# Designing a minibinder against phosphoglycerate mutase

How does a small helical protein hold on to a surface made largely of loops, where greasy side chains sit beside charges and exposed backbone? It has to cover the nonpolar groups while offering the polar ones something in return for the water they lose. That is the problem at this site on phosphoglycerate mutase from Paenibacillus.

Target sequence: MELIFIRHAQGEHTVNLPVSLDIRNPGLTKTGIEQSRILANKFILKPEDIVIVSPTRRTIETANIFINEEKIKKYISPLIGPRMFPQNPEWLTLACDEIYCSGDIEELYKEFEVVDFNEDLWTEGINTINERLFEELVERFIDWIKTFETTVYLITHDGTINNYRQILEERNLTRTDFLKETEWYKVIL

Starting binder, 64 residues: GEVVFTEEERQLAPIVYPRMLQYAARVAKSPEELRRAEAEIYEYVKTEEFKPYLRDILDHYQNS

The predicted pose of the binder on its target:
């Protein structure tokens, strides 16, 4: 089966660095909206395809434009939320990398089914959890994804994609490997 | 001597410092432990060691 990582489109937190990092749970810029429309035109979603989105405003906005009213199965999961790359045990989640709490998802984004394996991931997400725990959660998530016999799209973040790629492809990456806004990376599972 | 911060570091520090204090409040087991952690954080953010911490954050988002 095909797994396609997509980095979200341009978020508000990237357009006045470093001051913009203090924007809480930022959404897309006007440029980000247009990037998402272009992205949507590059893919034909089949009815059996699946989209899983990170629980942030910018990723959900990207996903909704990407799906473009198609009737497909949609999940939301903190397991693909923001995760800094490379990991530094001294880092703390900034305002721009806060995620929605589960209550907000239930109220605002009912069309997305939550996948969290009953793990306590709605306060800090996966951003700063230790590598061993992260690897265990990734294994469970990928095993669950493999139960689908279709294309699965993950709309997520540059650091998160690098963290996943290192585990899935058993290779070392650096920040130069970050996907650009709306770029995608395909993995065959 | 006195530690000199770049403009980017000076702009980022007031974003990071409150997050450090929030973390200390979440993990402290007593008011005394919290006061000690806050004092330690206050001194740390004035040191040379805070600069590479800020740089690492900047590098992450500037390569995004």
């Amino acid at each position: 089966m095909e797994l396609i990582f997509i980095r979200h489109a341009q978020g508000e937190h990237t357009v006045n660095l470093p001051v913009s990092l203090d924007i809480r749970n930022p959404g897309l810029t006007k440029t980000g909206i247009e990037q998402s429309r272009i992205l949507a035109n590059k893919f034909i979603l089949k009815p059996e395809d699946i989209v899983i989105v990170s629980p942030t405003r910018r990723t959900i906005e990207t996903a909704n434009i990407f799906i473009n009213e198609e009737k497909i199965k949609k999940y939301i999961s903190p397991l693909i939320g923001p995760r800094m790359f490379p990991q530094n045990p001294e880092w703390l989640t900034l305002a721009c990398d806060e995620i929605y709490c589960s209550g907000d998802i239930e109220e605002l984004y009912k069309e997305f089914e939550v996948v969290d394996f009953n793990e306590d991931l709605w306060t800090e997400g996966i951003n700063t959890i230790n590598e061993r725990l992260f690897e265990e959660l990734v294994e469970r998530f990928i095993d669950w994804i493999k139960t689908f016999e279709t294309t699965v799209y993950l709309i997520t973040h540059d650091g998160t994609i690098n963290n996943y790629r290192q585990i899935l492809e058993e290779r070392n990456l650096t920040r130069t490997d970050f996907l650009k806004e709306t770029e995608w990376y395909k993995v065959i599972l | 001597g006195e530690v000199v911060f770049t403009e980017e570091e000076r702009q980022l520090a007031p974003i990071v410092y409150p997050r450090m204090l929030q973390y200390a409040a979440r993990v402290a087991k007593s008011p005394e432990e919290l006061r000690r952690a806050e004092a330690e954080i206050y001194e740390y953010v004035k040191t040379e060691e805070f600069k590479p911490y800020l740089r690492d954050i900047l590098d992450h988002y500037q390569n995004s």

The structures here are computed, and so are the outcomes judged from their interfaces; nothing is measured.

The binder meets the target with helices 1 and 3. Each variant is built on the best design so far, the current lead, and compared with it.

## R19N+D56Y+Y61V

Is R19N+D56Y+Y61V beneficial, detrimental or neutral? It is predicted to be strongly detrimental, and is dropped. In the starting binder, R19 pairs with target E98, D56 pairs with target R175, and Y61 lies against target L17, L21 and C96 while hydrogen-bonding to D97. The variant removes both charges and shrinks the ring to a short branch. It has no reliable modelled placement, so we cannot apportion blame.

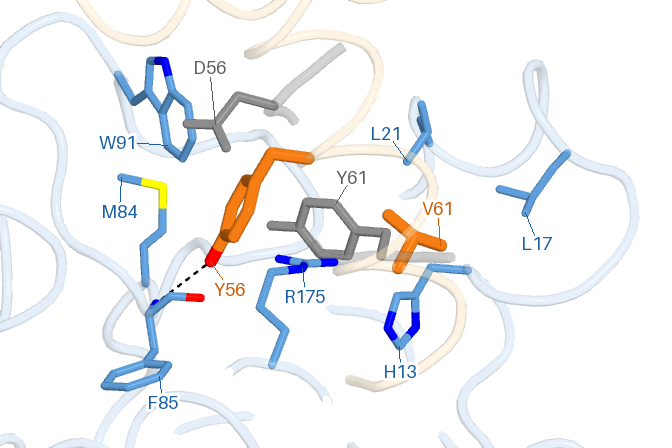
Binder changes Y61V and D56Y near target L17, L21, W91 and R175, with old side chains gray, new ones orange and target residues blue. The close-ups each come from a single predicted structure, whose polar contacts are dashed; the text counts only contacts that most of the models share.

## L12W+D56L+Q62L

Does L12W+D56L+Q62L help or hurt? It hurts predicted binding badly, and the starting design stays. Binder L12 rests on target P18, while Q62 only grazes target L17. Tryptophan may be too bulky at 12, and leucine at 56 cannot pair with target R175 or hydrogen-bond to N88 as aspartate does. Without a trustworthy pose, these remain inferences.

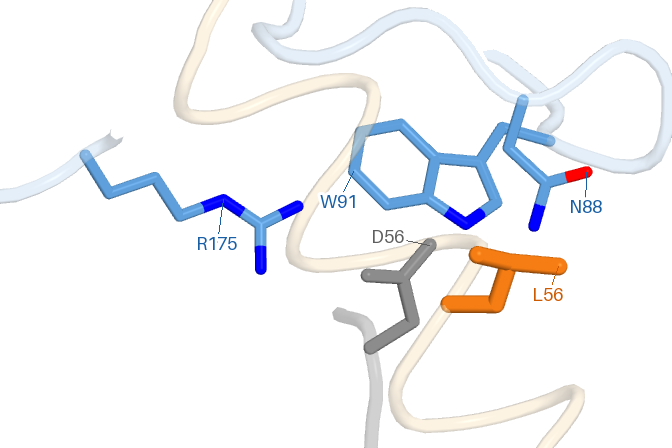
D56L near target N88, W91 and R175, with the variant laid onto the earlier design's pose.

## P18K+Y23H

Is P18K+Y23H deleterious? No, it is predicted to be advantageous, and becomes the current lead. Binder P18 has no lasting contact with the target, whereas lysine there forms a salt bridge with target D22. Removing a proline may also steady helix 1. Binder H23 lies against target L92, as the tyrosine did, and binder D59 gains a salt bridge with target R175. The lysine is an attractive explanation, though the two changes are not separated.

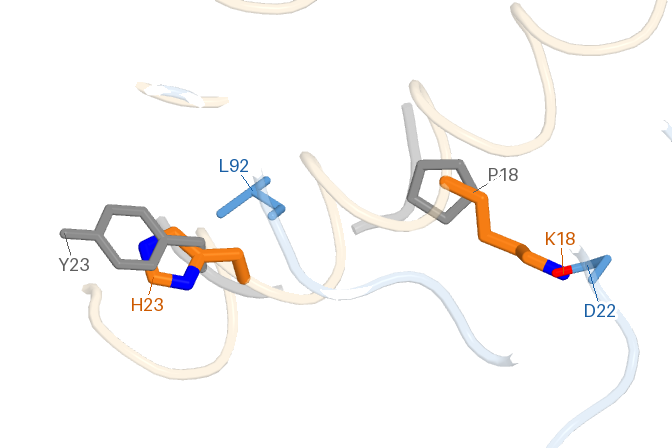
Y23H and P18K with target L92 and D22.

## M20H+E43R

Which describes M20H+E43R: beneficial, detrimental or neutral? Neutral, by prediction, so neither change is kept. Histidine at binder position 20 leans on target L92 just as methionine does. Position 43, in helix 2, makes no regular contact with either charge, which fits the unchanged result.

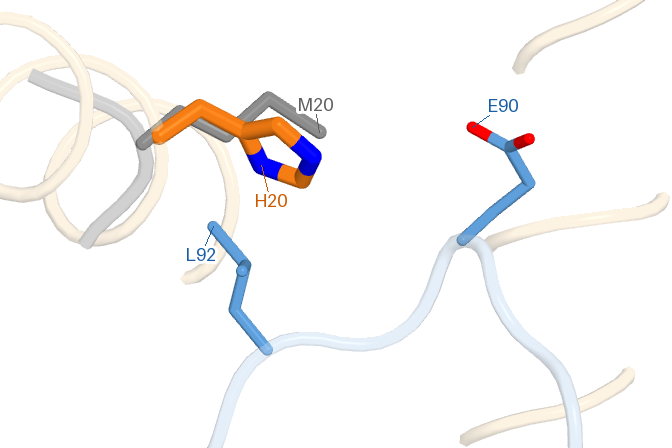
M20H beside target E90 and L92.

## E8Q+D59N+Q62Y

Will E8Q+D59N+Q62Y hurt or help binding? The prediction is that it hurts greatly, and the variant is set aside. Binder position 8 skims target P18 before and after. Y62 gains packing and a hydrogen bond to the backbone of target L17, but uncharged N59 gives up the salt bridge with target R175.

Nearby, binder D56 loses its backbone hydrogen bond to R175, and binder H60 loses its contacts with target M84 and the F85 backbone. Helix 3 may be buying a new grip at the cost of a more useful one.

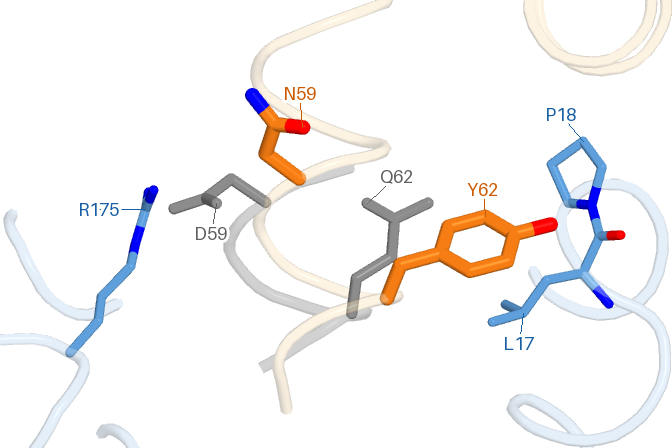
Q62Y and D59N with target L17, P18 and R175.

## I15S+R19M+Y53A

Is I15S+R19M+Y53A harmful to binding? Yes, severely so in the model, and it is discarded. Binder I15 covers target V19 and D22; serine trades that for a hydrogen bond to D22, and binder K18 loses its salt bridge there. Binder M19 still meets target L94 but loses arginine's bonds to E98 and the T93 backbone.

Alanine at 53 abandons the tyrosine's packing on target E90 and W91 and its hydrogen bonds to that loop's backbone. Lost coverage on both helices plausibly explains the fall.

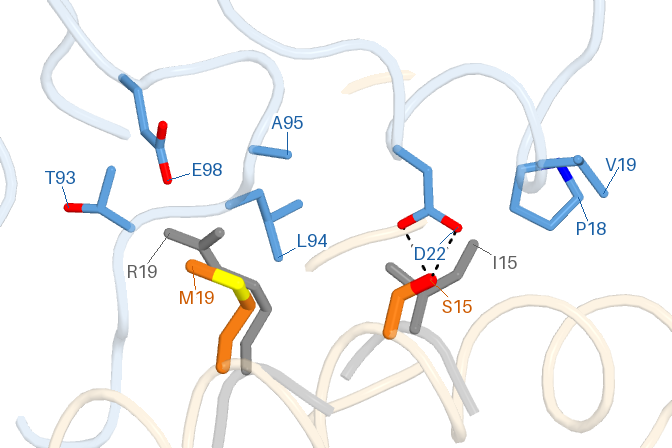
R19M and I15S with target V19, D22, T93, L94 and E98.

## L12R+D59M+Y61F

Would you call L12R+D59M+Y61F beneficial, detrimental or neutral? It is computed to be heavily detrimental, leaving the current lead in place. The variant puts a charge where binder L12 touches target P18, removes the acid facing target R175, and strips the hydroxyl from binder Y61, which hydrogen-bonds to target D97. Any of these could matter, but no dependable pose emerges to tell us which.

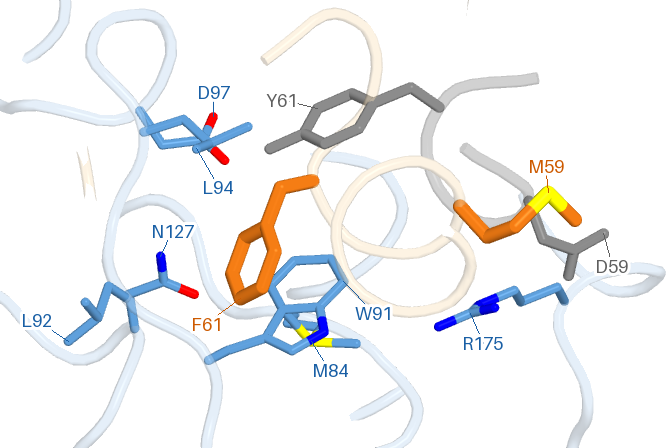
Y61F and D59M near target L94, D97 and R175, with the variant laid onto the earlier design's pose.

## R19H+D56K

Does R19H+D56K help or hurt? It is expected to hurt a great deal, and is not retained. Histidine is shorter than binder R19 and mostly uncharged, so it is a poor partner for target E98. Lysine at 56 replaces an acid paired with target R175 by a charge that should repel it. Repulsion is a reasonable suspect, although the variant's placement is too uncertain to show it.

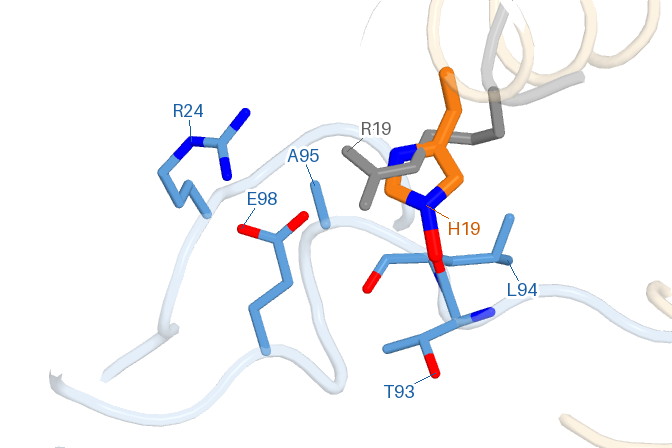
R19H near target R24, T93, L94 and E98.

## E8K+R19V+H60Y

Is E8K+R19V+H60Y deleterious? No, the model finds it advantageous, and all three changes enter the current lead. Where binder E8 only brushes target P18, lysine lies against it and hydrogen-bonds to the backbone of target L17. Binder Y60 keeps histidine's neighbours, target M84, F85, W91, R175 and F178. It loses the hydrogen bond to the F85 backbone, but its larger ring may fill the space better.

Binder V19 gives up the bonds to target E98 and T93, yet sits against L92 and L94 and removes a positive charge near target R24. Arginine is therefore dispensable in this setting, and its loss need not explain the earlier setbacks. No single change can claim the gain.

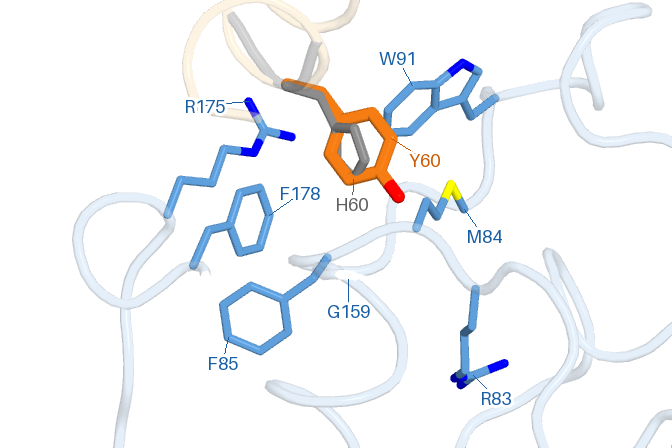
H60Y among target M84, F85, W91, R175 and F178.

## E9L+Y42R

Is E9L+Y42R best called beneficial, detrimental or neutral? Detrimental, the prediction says, and it is dropped. Neither binder position has a steady contact before or after. Elsewhere, binder Y60 gains a hydrogen bond to the backbone of target F85, but binder D56 loses its bonds to target R175 and binder L58 leaves target P18. Those losses fit the decline, though the contacts do not explain how the changes cause them.

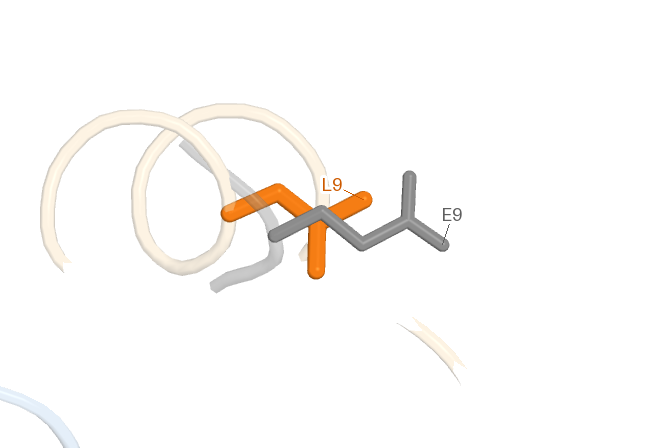
E9L, with no target residue close enough to be drawn.

## E32G+A37M

Will E32G+A37M hurt or help? Neither, as modelled, so the current lead stands. Both binder positions lie in helix 2 and stay clear of the target before and after. Glycine can weaken a helix and methionine adds bulk, but no net effect shows at the interface.

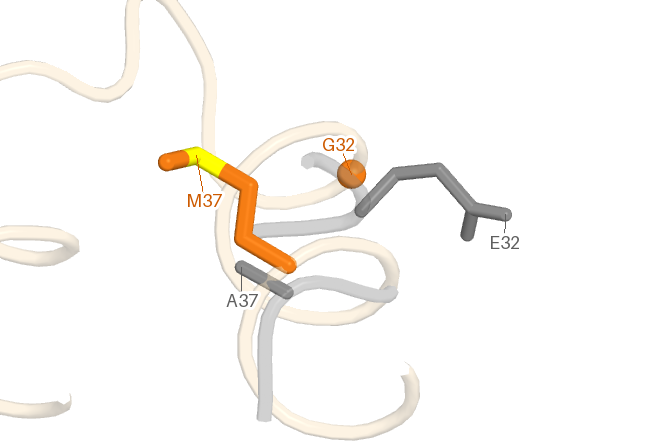
E32G and A37M, with no target residue near enough to be drawn.

## L12P+L58F

Is L12P+L58F deleterious to binding? Yes, it is predicted to be very deleterious, and is rejected. These binder leucines, one from helix 1 and one from helix 3, both press on target P18. Proline may disrupt its helix, and phenylalanine may crowd the shared contact. The model cannot settle on a credible complex, so neither idea is confirmed.

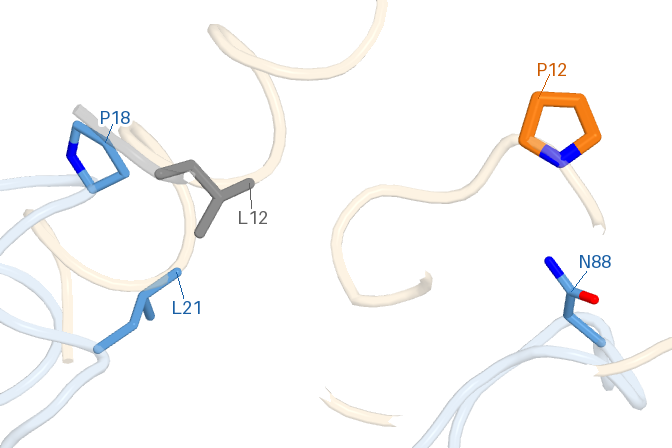
L12P near target P18, L21 and N88, with the variant laid onto the earlier design's pose.

## I15M+R26E+L58T

Beneficial, detrimental or neutral: which fits I15M+R26E+L58T? It is sharply detrimental in the prediction, and goes no further. Flexible methionine replaces the branched binder I15 over target V19, and small, polar threonine replaces binder L58 against target P18. R26E turns a salt bridge with target E124 into a likely repulsion. With no reliable pose, we cannot separate packing from charge.

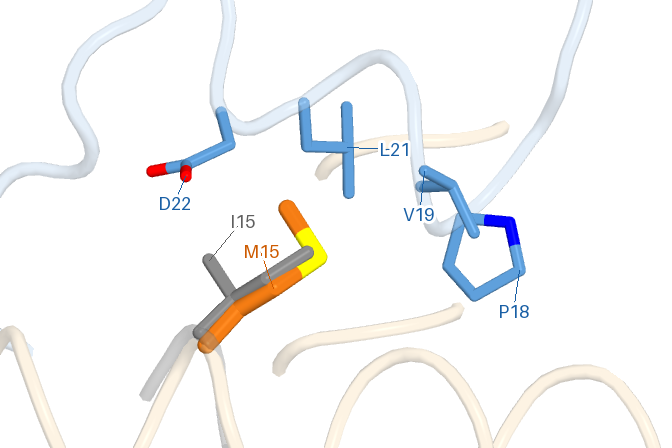
I15M near target P18, V19, L21 and D22, with the variant laid onto the earlier design's pose.

## K8L+R26L

Does K8L+R26L help or hurt? Predicted binding is about the same, and the current lead is kept. Binder L8 loses lysine's hydrogen bond to the backbone of target L17 and only grazes L17 and P18. Binder L26 loses the salt bridge with target E124. Both interactions appear expendable here, perhaps because water readily replaces them.

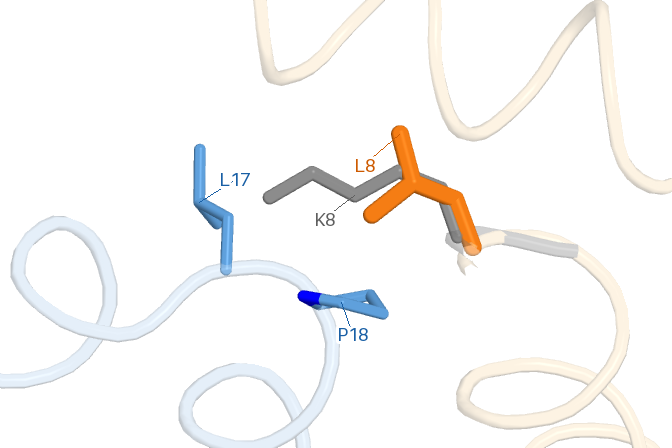
K8L beside target L17 and P18.

## Y42R+R55E+N63K

Is Y42R+R55E+N63K deleterious? No, it is computed to be neutral, and is not carried forward. Binder positions 42 and 55 remain out of regular contact. K63 lies against target R175 and F178 as asparagine does, and binder S64 gains a hydrogen bond to target R7. Since Y42R is tolerated here, E9L becomes the likelier culprit in E9L+Y42R, though the accompanying changes could mask a cost.

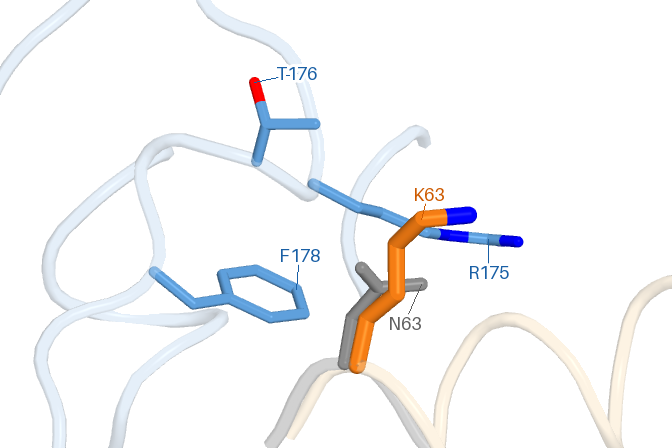
N63K beside target R175, T176 and F178.

## K8L+K18L

Is K8L+K18L beneficial, detrimental or neutral? It is predicted to be strongly detrimental, so the current lead stays. Leucines can supply neither binder K8's hydrogen bond to target L17 nor binder K18's salt bridge with target D22, and the variant has no convincing pose. Because K8L is tolerated alongside R26L, suspicion falls on K18L, or on losing both lysines together.

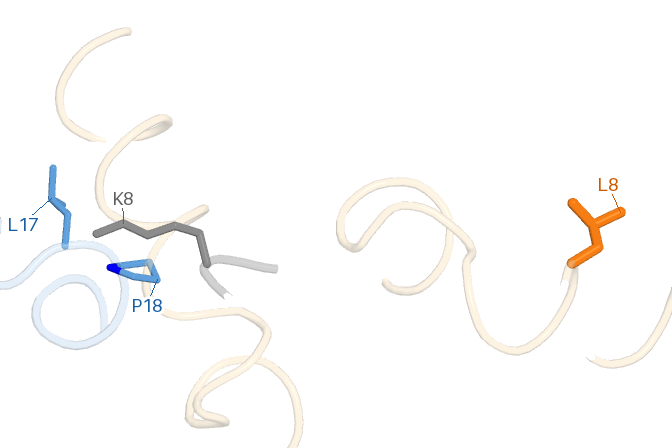
K8L near target L17 and P18, with the variant laid onto the earlier design's pose.

## What this target wants from a binder

The best design overall carries E8K+P18K+R19V+Y23H+H60Y. It is predicted to bind better than the start, with a confidently modelled interface.

Final sequence: GEVVFTEKERQLAPIVYKVMLQHAARVAKSPEELRRAEAEIYEYVKTEEFKPYLRDILDYYQNS

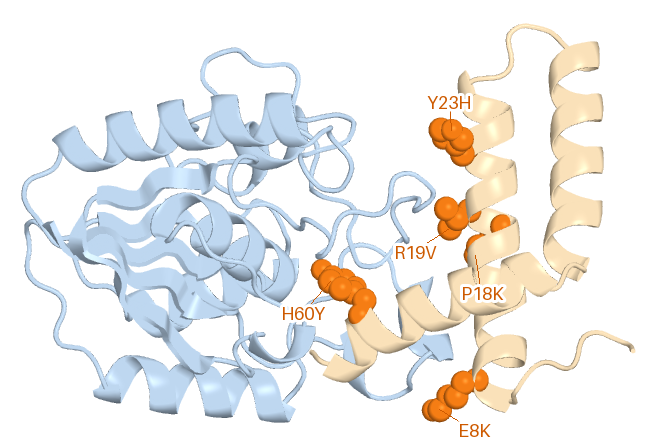
The whole final complex, with the target pale blue, the binder pale orange and side chains that differ from the start as orange spheres.

The predictions favor nonpolar cover for the target's nonpolar patches: binder L12 and L58 on target P18, binder I15 on target V19, and binder V19 on target L92 and L94. On helix 3 they favor aromatic rings, with binder Y53 against target W91, Y60 among M84, F85, W91 and F178, and Y61 against L21, L94 and C96 while hydrogen-bonding to D97.

They also favor matched charges: acids at binder positions 56 and 59 facing target R175, and lysine at 18 facing target D22. Binder positions 8, 20, 26 and 63, and those sampled in helix 2, seem more forgiving.

Because the changes come in groups, these preferences are inferences. They advise against removing or reversing the charges facing target R175 and D22, replacing the leucines around target P18, or trimming the tyrosines at binder positions 53 and 61.